# A helical minibinder meets a nematode nuclear receptor protein

Our starting design is a 90-residue, three-helix minibinder that lays its first helix against a nuclear receptor domain-containing protein from Panagrellus redivivus. All the structures and binding effects we discuss are computed, and none has been measured.

Here is the target: MNKDTRTRCQKCRFQKCLDAGMKPELVHPKKSKKAGKENEPDQETLRLCHQLTKMISTAFNASFGNVVDEIKKGDTPALLDADFDELKRMATKFVSKFVEVGEEEREKLVDSSLRAFLAVIGAYVISQRDELATAHVFNQDPMTVADMNEVKDMLDFEHMTADTLAIVAAMTFTISTPKISTEAREAITKLHERFTTSYSFMSNDVQNSSGMPAIYSFANSMRKFY

And here is the starting binder: NNYEDFIKLYARMQLLYIYIKNVIDDPDVDAKSLMKEARDLIKEGEELKKKLENSEPTEQNKQMIAFLEEIIAKLKEVLKELEEVYKKQQ

Folding the sequences together gives this model.
Amino acid sequence: MNKDTRTRCQKCRFQKCLDAGMKPELVHPKKSKKAGKENEPDQETLRLCHQLTKMISTAFNASFGNVVDEIKKGDTPALLDADFDELKRMATKFVSKFVEVGEEEREKLVDSSLRAFLAVIGAYVISQRDELATAHVFNQDPMTVADMNEVKDMLDFEHMTADTLAIVAAMTFTISTPKISTEAREAITKLHERFTTSYSFMSNDVQNSSGMPAIYSFANSMRKFY
Amino acid sequence: NNYEDFIKLYARMQLLYIYIKNVIDDPDVDAKSLMKEARDLIKEGEELKKKLENSEPTEQNKQMIAFLEEIIAKLKEVLKELEEVYKKQQ
């Protein structure tokens, strides 16, 4: 038994239950132009978010293929058949596109984050085609269907696009706390901030029970996977 | 706008909280540096909270204030823990 994966703790069950109670119908179009005016992002922020998202989804597709499109076509993404060494090489290539740190620090980020990355991929996969949850890639570090379902309940994985999945996948590499320089940690923190902002403005994610968009609690909820 | 400022600041505050909780038991932790980071973010959080309190009392502004209060309290808690660690390292 791995004590880090104790999915039956009261806090974890409470958070999962709260997140699962936020239905998509709560994200219906509102006539909120006037009520939401102070919350509209400015055009430069939207442009920068779009630019970042396209860079990240391009990098994601280059490393892993377009997982979302392949699954929607009824195909099985090649990522799901990857061995550990292949997965690590793909993830290193992906992270190298947006993390500006030394090779040793990048390796630490990848090594400490692969489990969380796979949990996100697994959550997307089971939200679409639950039979794929037993794919070879998920055997690299014990990953149960319960783990994938726990992550699935943190965000609206069922409705993710290739862009939003790529951003959340990239985000998993910014939550890790390996021993790296202060300068590298500052860079990672800045990336995390940018990914959270991009996701917030491009998704119709449901709010958790406290009325906060689920992405704000995502990093804390994912701690067990690091 | 205030919402963009909140998103960015809250993400930084939460990530610092997670980091401190993870590393605080490491005997080599740089407690002094982390205390400075926590104090700076608490100050930024208090400033944004004050700005929101002086803004129109919309439901979204109230929610952002509540979230800032929560994360500020968490950072103040770990700041006290860091101060104890720092004293032991002296």
């Amino acid at each position: 038994m791995n004590k880090d994966t104790r999915t039956r703790c009261q806090k974890c069950r409470f958070q999962k239950c709260l997140d699962a109670g936020m239905k998509p119908e709560l994200v219906h179009p509102k006539k909120s132009k006037k009520a939401g005016k102070e919350n509209e992002p400015d055009q430069e922020t939207l442009r920068l978010c779009h630019q970042l998202t396209k860079m990240i989804s391009t990098a994601f597709n280059a490393s892993f293929g377009n997982v979302v499109d392949e699954i929607k076509k009824g195909d099985t993404p090649a990522l799901l058949d990857a061995d550990f060494d292949e997965l690590k090489r793909m993830a290193t290539k992906f992270v190298s596109k947006f993390v500006e740190v030394g090779e040793e620090e990048r390796e630490k980020l990848v090594d400490s984050s692969l489990r969380a990355f796979l949990a996100v991929i697994g959550a997307y996969v089971i939200s679409q085609r639950d039979e794929l949850a037993t794919a070879h890639v998920f055997n690299q570090d014990p990953m149960t269907v319960a783990d994938m379902n726990e992550v699935k309940d943190m965000l609206d994985f069922e409705h993710m696009t290739a862009d939003t999945l790529a951003i959340v996948a990239a985000m998993t590499f910014t939550i890790s706390t390996p021993k790296i320089s202060t300068e590298a940690r500052e860079a990672i923190t800045k990336l995390h901030e940018r990914f959270t902002t991009s996701y917030s403005f491009m998704s119709n994610d449901v709010q958790n029970s406290s009325g906060m968009p689920a992405i704000y609690s995502f990093a804390n909820s994912m701690r067990k996977f690091y | 706008n205030n919402y963009e400022d909140f998103i960015k600041l809250y993400a930084r505050m939460q990530l610092l909280y997670i980091y401190i909780k993870n590393v605080i038991d490491d005997p080599d932790v740089d407690a002094k540096s982390l205390m400075k980071e926590a104090r700076d973010l608490i100050k930024e959080g208090e400033e944004l909270k004050k700005k929101l309190e002086n803004s129109e009392p919309t439901e979204q502004n109230k929610q952002m204030i509540a979230f800032l209060e929560e994360i500020i309290a968490k950072l103040k808690e770990v700041l006290k823990e860091l101060e104890e660690v720092y004293k032991k390292q002296q």

Residues belong to the binder unless I call them the target's. Ile7, Ala11 and Leu15 lie along the target helix bearing Thr189, Glu193 and Thr196, while Tyr10, Gln14 and Ile18 face the target stretch from Met212 to Arg223. Tyr19 and Glu37 meet target Arg185. Each candidate is made from the reference, our best design so far, and compared with it.

## 1. Position 14

Swapped into the reference, lysine in place of Gln14 impairs predicted binding. The glutamine hydrogen-bonds to the backbone of target Tyr216, whereas lysine only grazes that residue and target Asn220. A neutral amide seems the better fit for this backbone, so Gln14 stays.

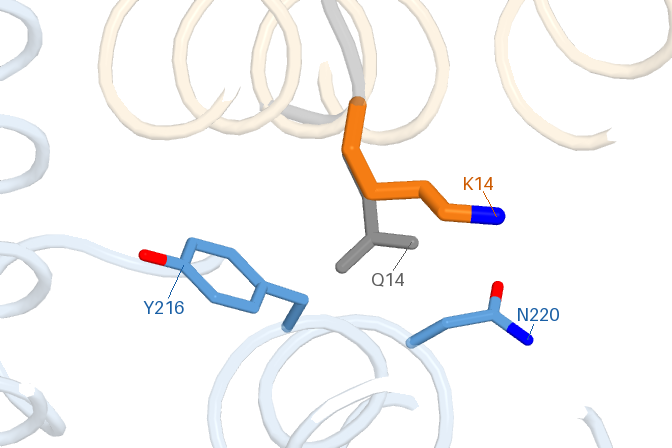
Lysine in place of Gln14 near target Tyr216 and Asn220, with the old side chain gray, the new one orange and target residues blue. Only one of the repeated predictions is pictured each time, with dashes for its possible hydrogen bonds; some don't hold up in repeat predictions, and the text doesn't count them.

## 2. Position 61

For the binder carrying serine in place of Asn61, predicted association is disfavored relative to the reference. Neither side chain holds a target contact. Elsewhere, Asn22 trades target Thr177 for Ser176, and Tyr10 loses target Met212. Any effect is probably indirect, and we keep asparagine.

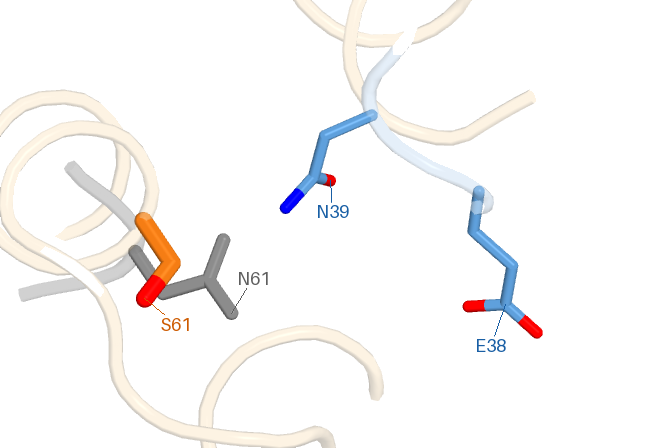
Serine in place of Asn61, with target Glu38 and Asn39.

## 3. Positions 55 and 74

With aspartate in place of Ser55 and glutamine in place of Lys74, predicted binding rises. Neither position steadily touches the target, before or after, but the pose shifts. Ile18 gains packing on target Ile175 and Ser176, and Asn22 bonds to the backbone of target Thr177, while Phe6, Ile7 and Tyr10 shed contacts. The new seating may explain the gain, though we cannot credit either substitution alone. Both enter the reference.

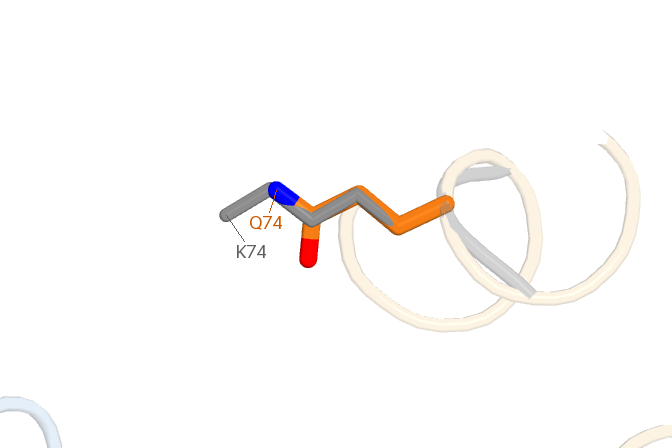
Glutamine in place of Lys74, with no target residue near enough to draw.

## 4. Positions 6 and 19

Given tyrosine in place of Phe6 and leucine in place of Tyr19, the candidate is expected to fall far short of the reference in binding. Phe6 had rested on target Met212, and Tyr19 on target Lys179 and Arg185. Aromatic rings pack well against such long, basic side chains, so losing Tyr19 could matter. But the candidate cannot be placed reliably, leaving the cause open, and we drop both.

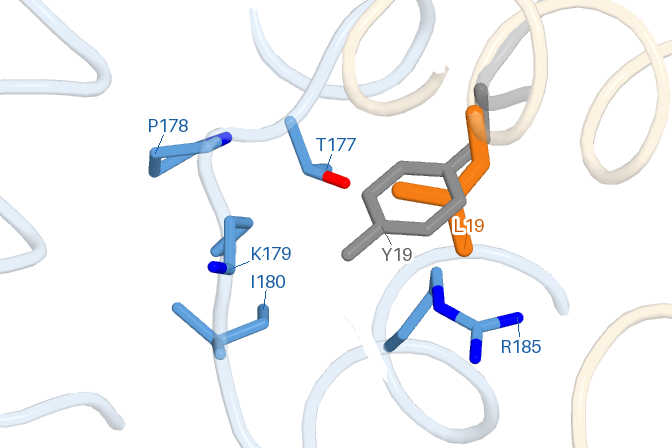
Leucine in place of Tyr19, laid onto the earlier pose beside target Thr177, Lys179 and Arg185.

## 5. Position 3

Introduced into the reference, phenylalanine in place of Tyr3 weakens modelled binding. Removing the hydroxyl removes a hydrogen bond to target Tyr216. The bare ring packs on target Met212 and Tyr216, while Phe67 loses target Ser210. Perhaps this ring settles in a way that disturbs neighboring packing. The reference stands.

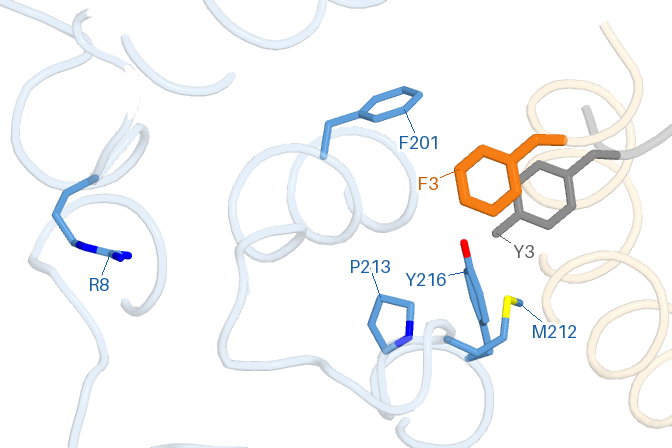
Phenylalanine in place of Tyr3, with target Phe201, Met212 and Tyr216.

## 6. Positions 4 and 67

For the binder carrying leucine in place of Glu4 and methionine in place of Phe67, predicted association is favored over the reference. Glu4 only brushed target Pro41, and leucine finds no steady partner. Methionine keeps phenylalanine's contact with target Met212 but not Ser210. These contacts hardly explain the gain, although removing a charge near the target's acidic Glu38-to-Asp42 stretch might help. We carry both forward.

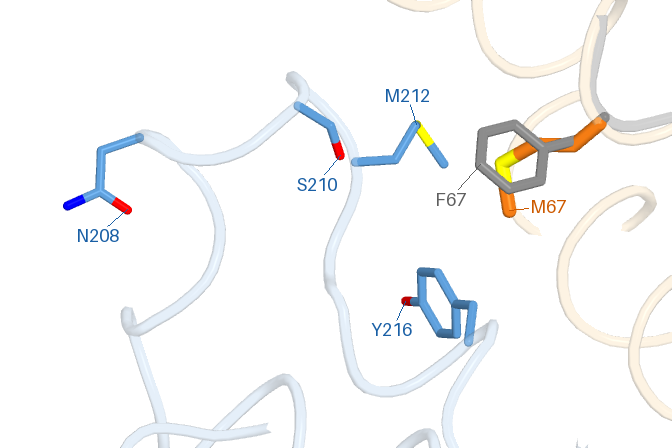
Methionine in place of Phe67, with target Asn208, Ser210, Met212 and Tyr216.

## 7. Positions 37 and 60

With leucine in place of Glu37 and isoleucine in place of Gln60, predicted binding falls sharply. Glu37 had formed a salt bridge with target Arg185, while Gln60 hydrogen-bonded to target Asn39 and packed on target Met212. No trustworthy pose emerges for the candidate. Hydrocarbon side chains can supply neither polar interaction, so either loss could be responsible. We keep neither substitution.

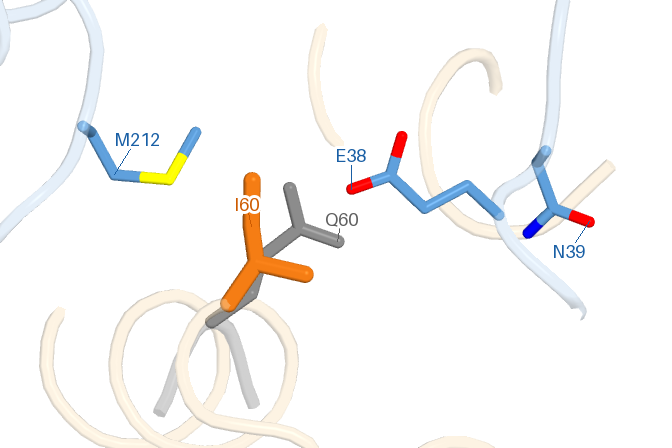
Isoleucine in place of Gln60, with target Glu38, Asn39 and Met212.

## 8. Positions 6 and 8

Given valine in place of Phe6 and tyrosine in place of Lys8, we expect weaker binding than the reference. The shorter valine loses phenylalanine's contact with target Met212. Tyrosine packs on target Glu193, which lysine barely reached, and hydrogen-bonds to target Thr197. Meanwhile, Glu37 comes near the like-charged target Glu186. The added contacts apparently fail to cover these costs, and the reference stays.

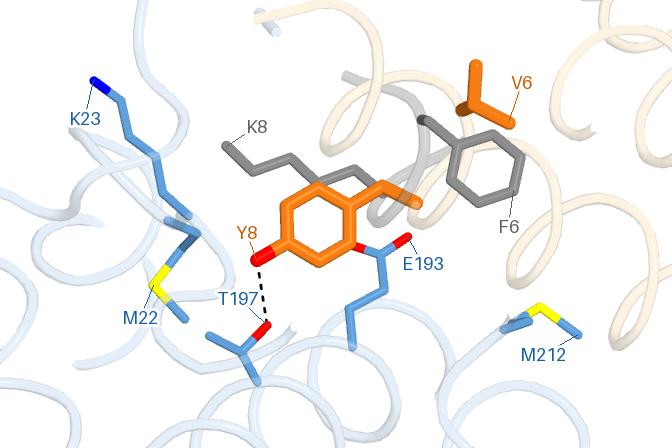
Tyrosine in place of Lys8 and valine in place of Phe6, with target Glu193, Thr197 and Met212.

## 9. Position 3

Swapped into the reference, leucine in place of Tyr3 boosts predicted binding. Tyrosine's contact with target Asn39 and hydrogen bond to target Tyr216 give way to simple packing on Tyr216. Further along, Ile7 gains target Thr196, and Gln14 adds packing on target Ser217 and a bond to the backbone of target Asn220.

So the missing hydroxyl alone is an unlikely explanation for phenylalanine's result. A smaller, nonaromatic side chain may let the helix seat better, although the two were tried on different references. Leu3 joins the reference.

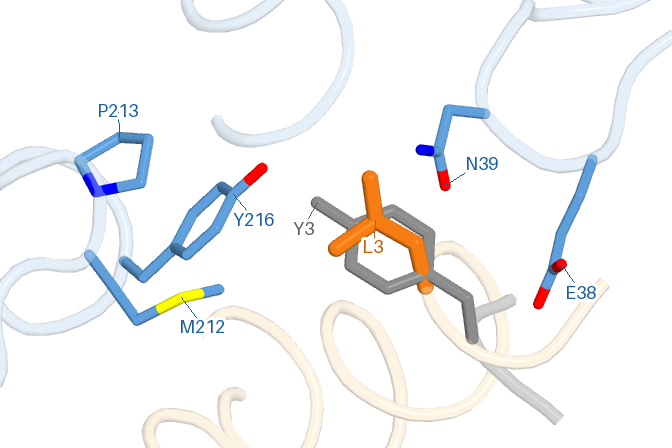
Leucine in place of Tyr3, with target Asn39, Met212 and Tyr216.

## 10. Positions 10 and 19

For the binder carrying phenylalanine in place of Tyr10 and threonine in place of Tyr19, predicted association is strongly disfavored. Position 10 keeps target Tyr216 but loses Ser217. Threonine merely skims target Thr177 and Arg185, apparently too short to reproduce tyrosine's packing on target Lys179 and Arg185. Either change could contribute, and both tyrosines stay.

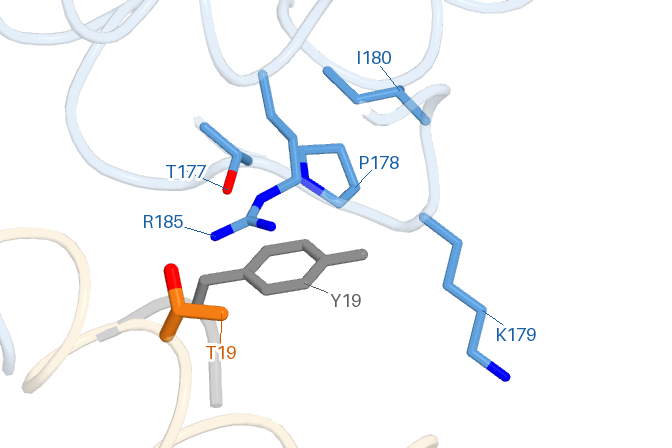
Threonine in place of Tyr19, with target Thr177, Lys179 and Arg185.

## 11. Positions 12 and 17

With methionine in place of Arg12 and phenylalanine in place of Tyr17, modelled binding drops steeply. Methionine retains target Thr189 but loses Glu193, an acid that arginine's charge should complement. Phenylalanine scarcely reaches target Arg223, where tyrosine had packed, and the pose shifts. Both polar tips may help position the helix, so we leave the reference alone.

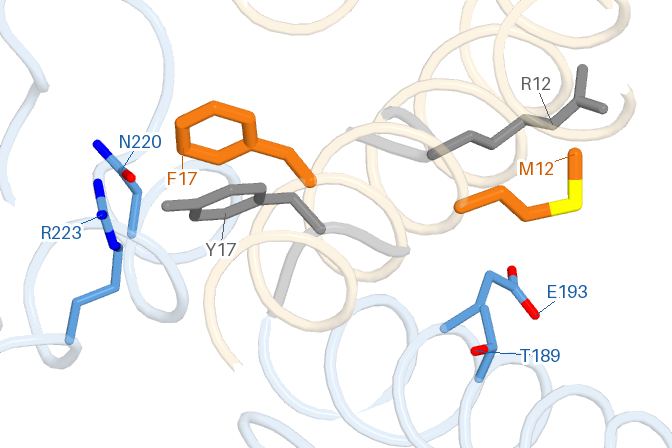
Methionine in place of Arg12 and phenylalanine in place of Tyr17, with target Thr189, Glu193 and Arg223.

## 12. Positions 4 and 15

Given glutamate in place of Leu4 and alanine in place of Leu15, the candidate is expected to bind far less well than the reference. Position 4 goes from glancing contact to nothing steady. Leu15 had packed on target Ile175, Thr189 and His192, but alanine reaches only Thr189. Gln14 also loses its hold on target Ser217 and Asn220. A gap at the heart of the interface is the likelier cause, though the restored charge may contribute. Both leucines stay.

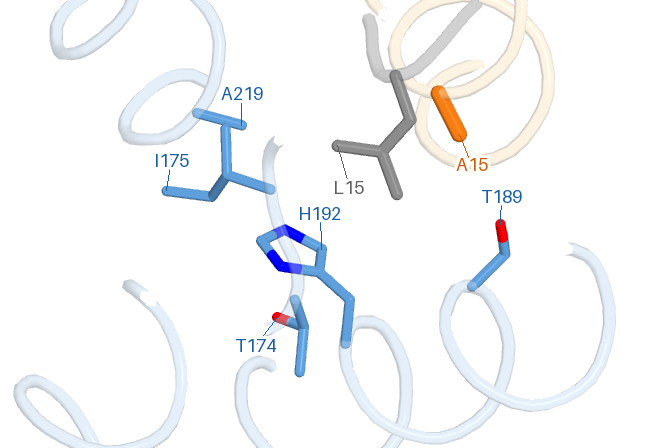
Alanine in place of Leu15, with target Ile175, Thr189 and His192.

## 13. Positions 4 and 34

Swapped in together, isoleucine in place of Leu4 and glutamine in place of Leu34 leave predicted binding about the same. Isoleucine packs on target Phe201, where leucine only brushed target Thr45 and Thr197. Position 34 grazes target Arg185 either way. These look like tolerant edge positions, and the reference is unchanged.

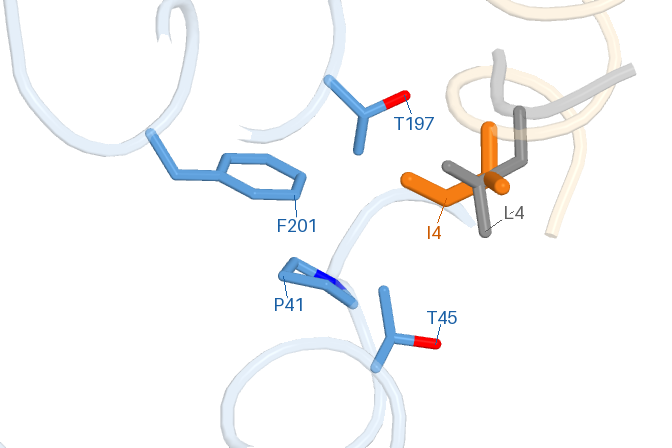
Isoleucine in place of Leu4, with target Thr45, Thr197 and Phe201.

## 14. Positions 21 and 22

For the binder carrying tyrosine in place of Lys21 and aspartate in place of Asn22, computed association is less favorable than for the reference. Tyrosine reaches target Gln10, where lysine had no steady partner. Aspartate trades asparagine's bond to the backbone of target Thr177 for a salt bridge with target Arg223. The pose shifts, and Gln14 loses its backbone bonds to target Tyr216 and Asn220. The new contacts may pull the helix off its seat, and we discard both substitutions.

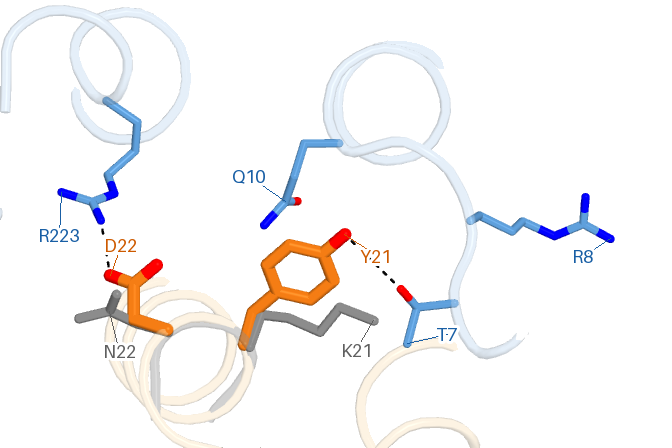
Aspartate in place of Asn22 and tyrosine in place of Lys21, with target Gln10 and Arg223.

## 15. Positions 8 and 19

With proline in place of Lys8 and aspartate in place of Tyr19, predicted binding falls a long way. Proline still touches target Glu193, as lysine did, but it tends to disrupt helices, and neighboring Ile7 and Arg12 lose contacts. Aspartate replaces tyrosine's packing with hydrogen bonds to target Thr177 and a salt bridge to target Arg185. These do not rescue the pair, and neither substitution is kept.

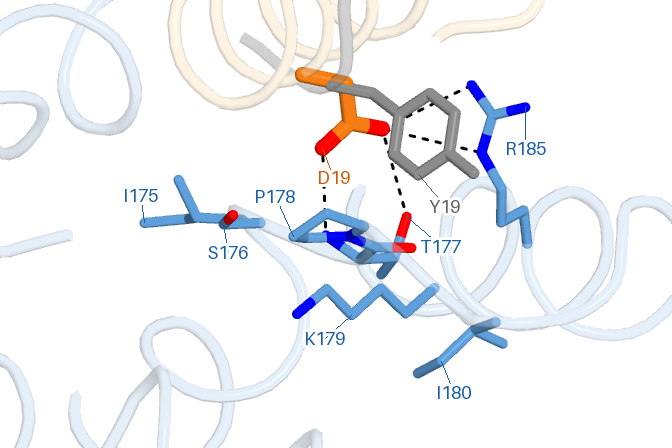
Aspartate in place of Tyr19, with target Thr177, Lys179 and Arg185.

## What this target wants

The best design is candidate 9, carrying Leu3, Leu4, Asp55, Met67 and Gln74. It has a confidently modelled interface and is predicted to bind far better than the start.

Here is its sequence: NNLLDFIKLYARMQLLYIYIKNVIDDPDVDAKSLMKEARDLIKEGEELKKKLENDEPTEQNKQMIAMLEEIIAQLKEVLKELEEVYKKQQ

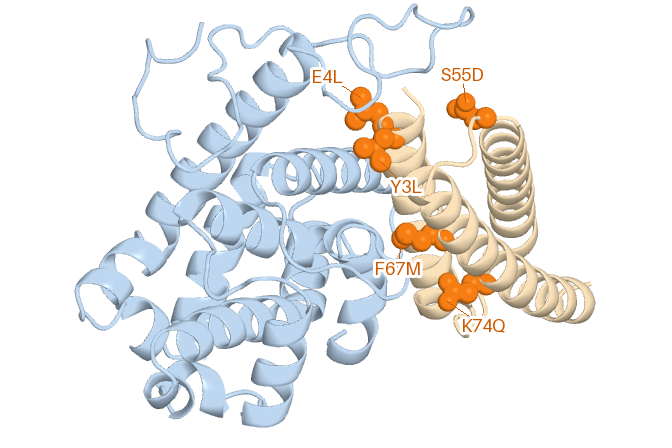
The final complex, with the target pale blue, the binder pale orange and side chains that differ from the start as orange spheres.

The predictions favor an unbroken first helix with nonpolar side chains at Leu3, Phe6 and Ile7 against target Tyr216, and at Leu15 and Ile18 around target Ile175. Met67 covers target Met212 from the third helix. Neutral amides at Gln14 and Asn22 bond to the target's backbone, while Arg12 complements target Glu193 and Glu37 pairs with target Arg185.

They also favor tyrosine at 10, 17 and 19. Every candidate replacing Tyr19 is predicted to bind far worse, although each carries a second change. The models argue against lysine at 14 and phenylalanine at 3. Less certainly, because the evidence comes from pairs, they argue against shrinking Leu15, putting proline in the helix, stripping polar partners, or buying a new salt bridge at the expense of existing packing and backbone bonds.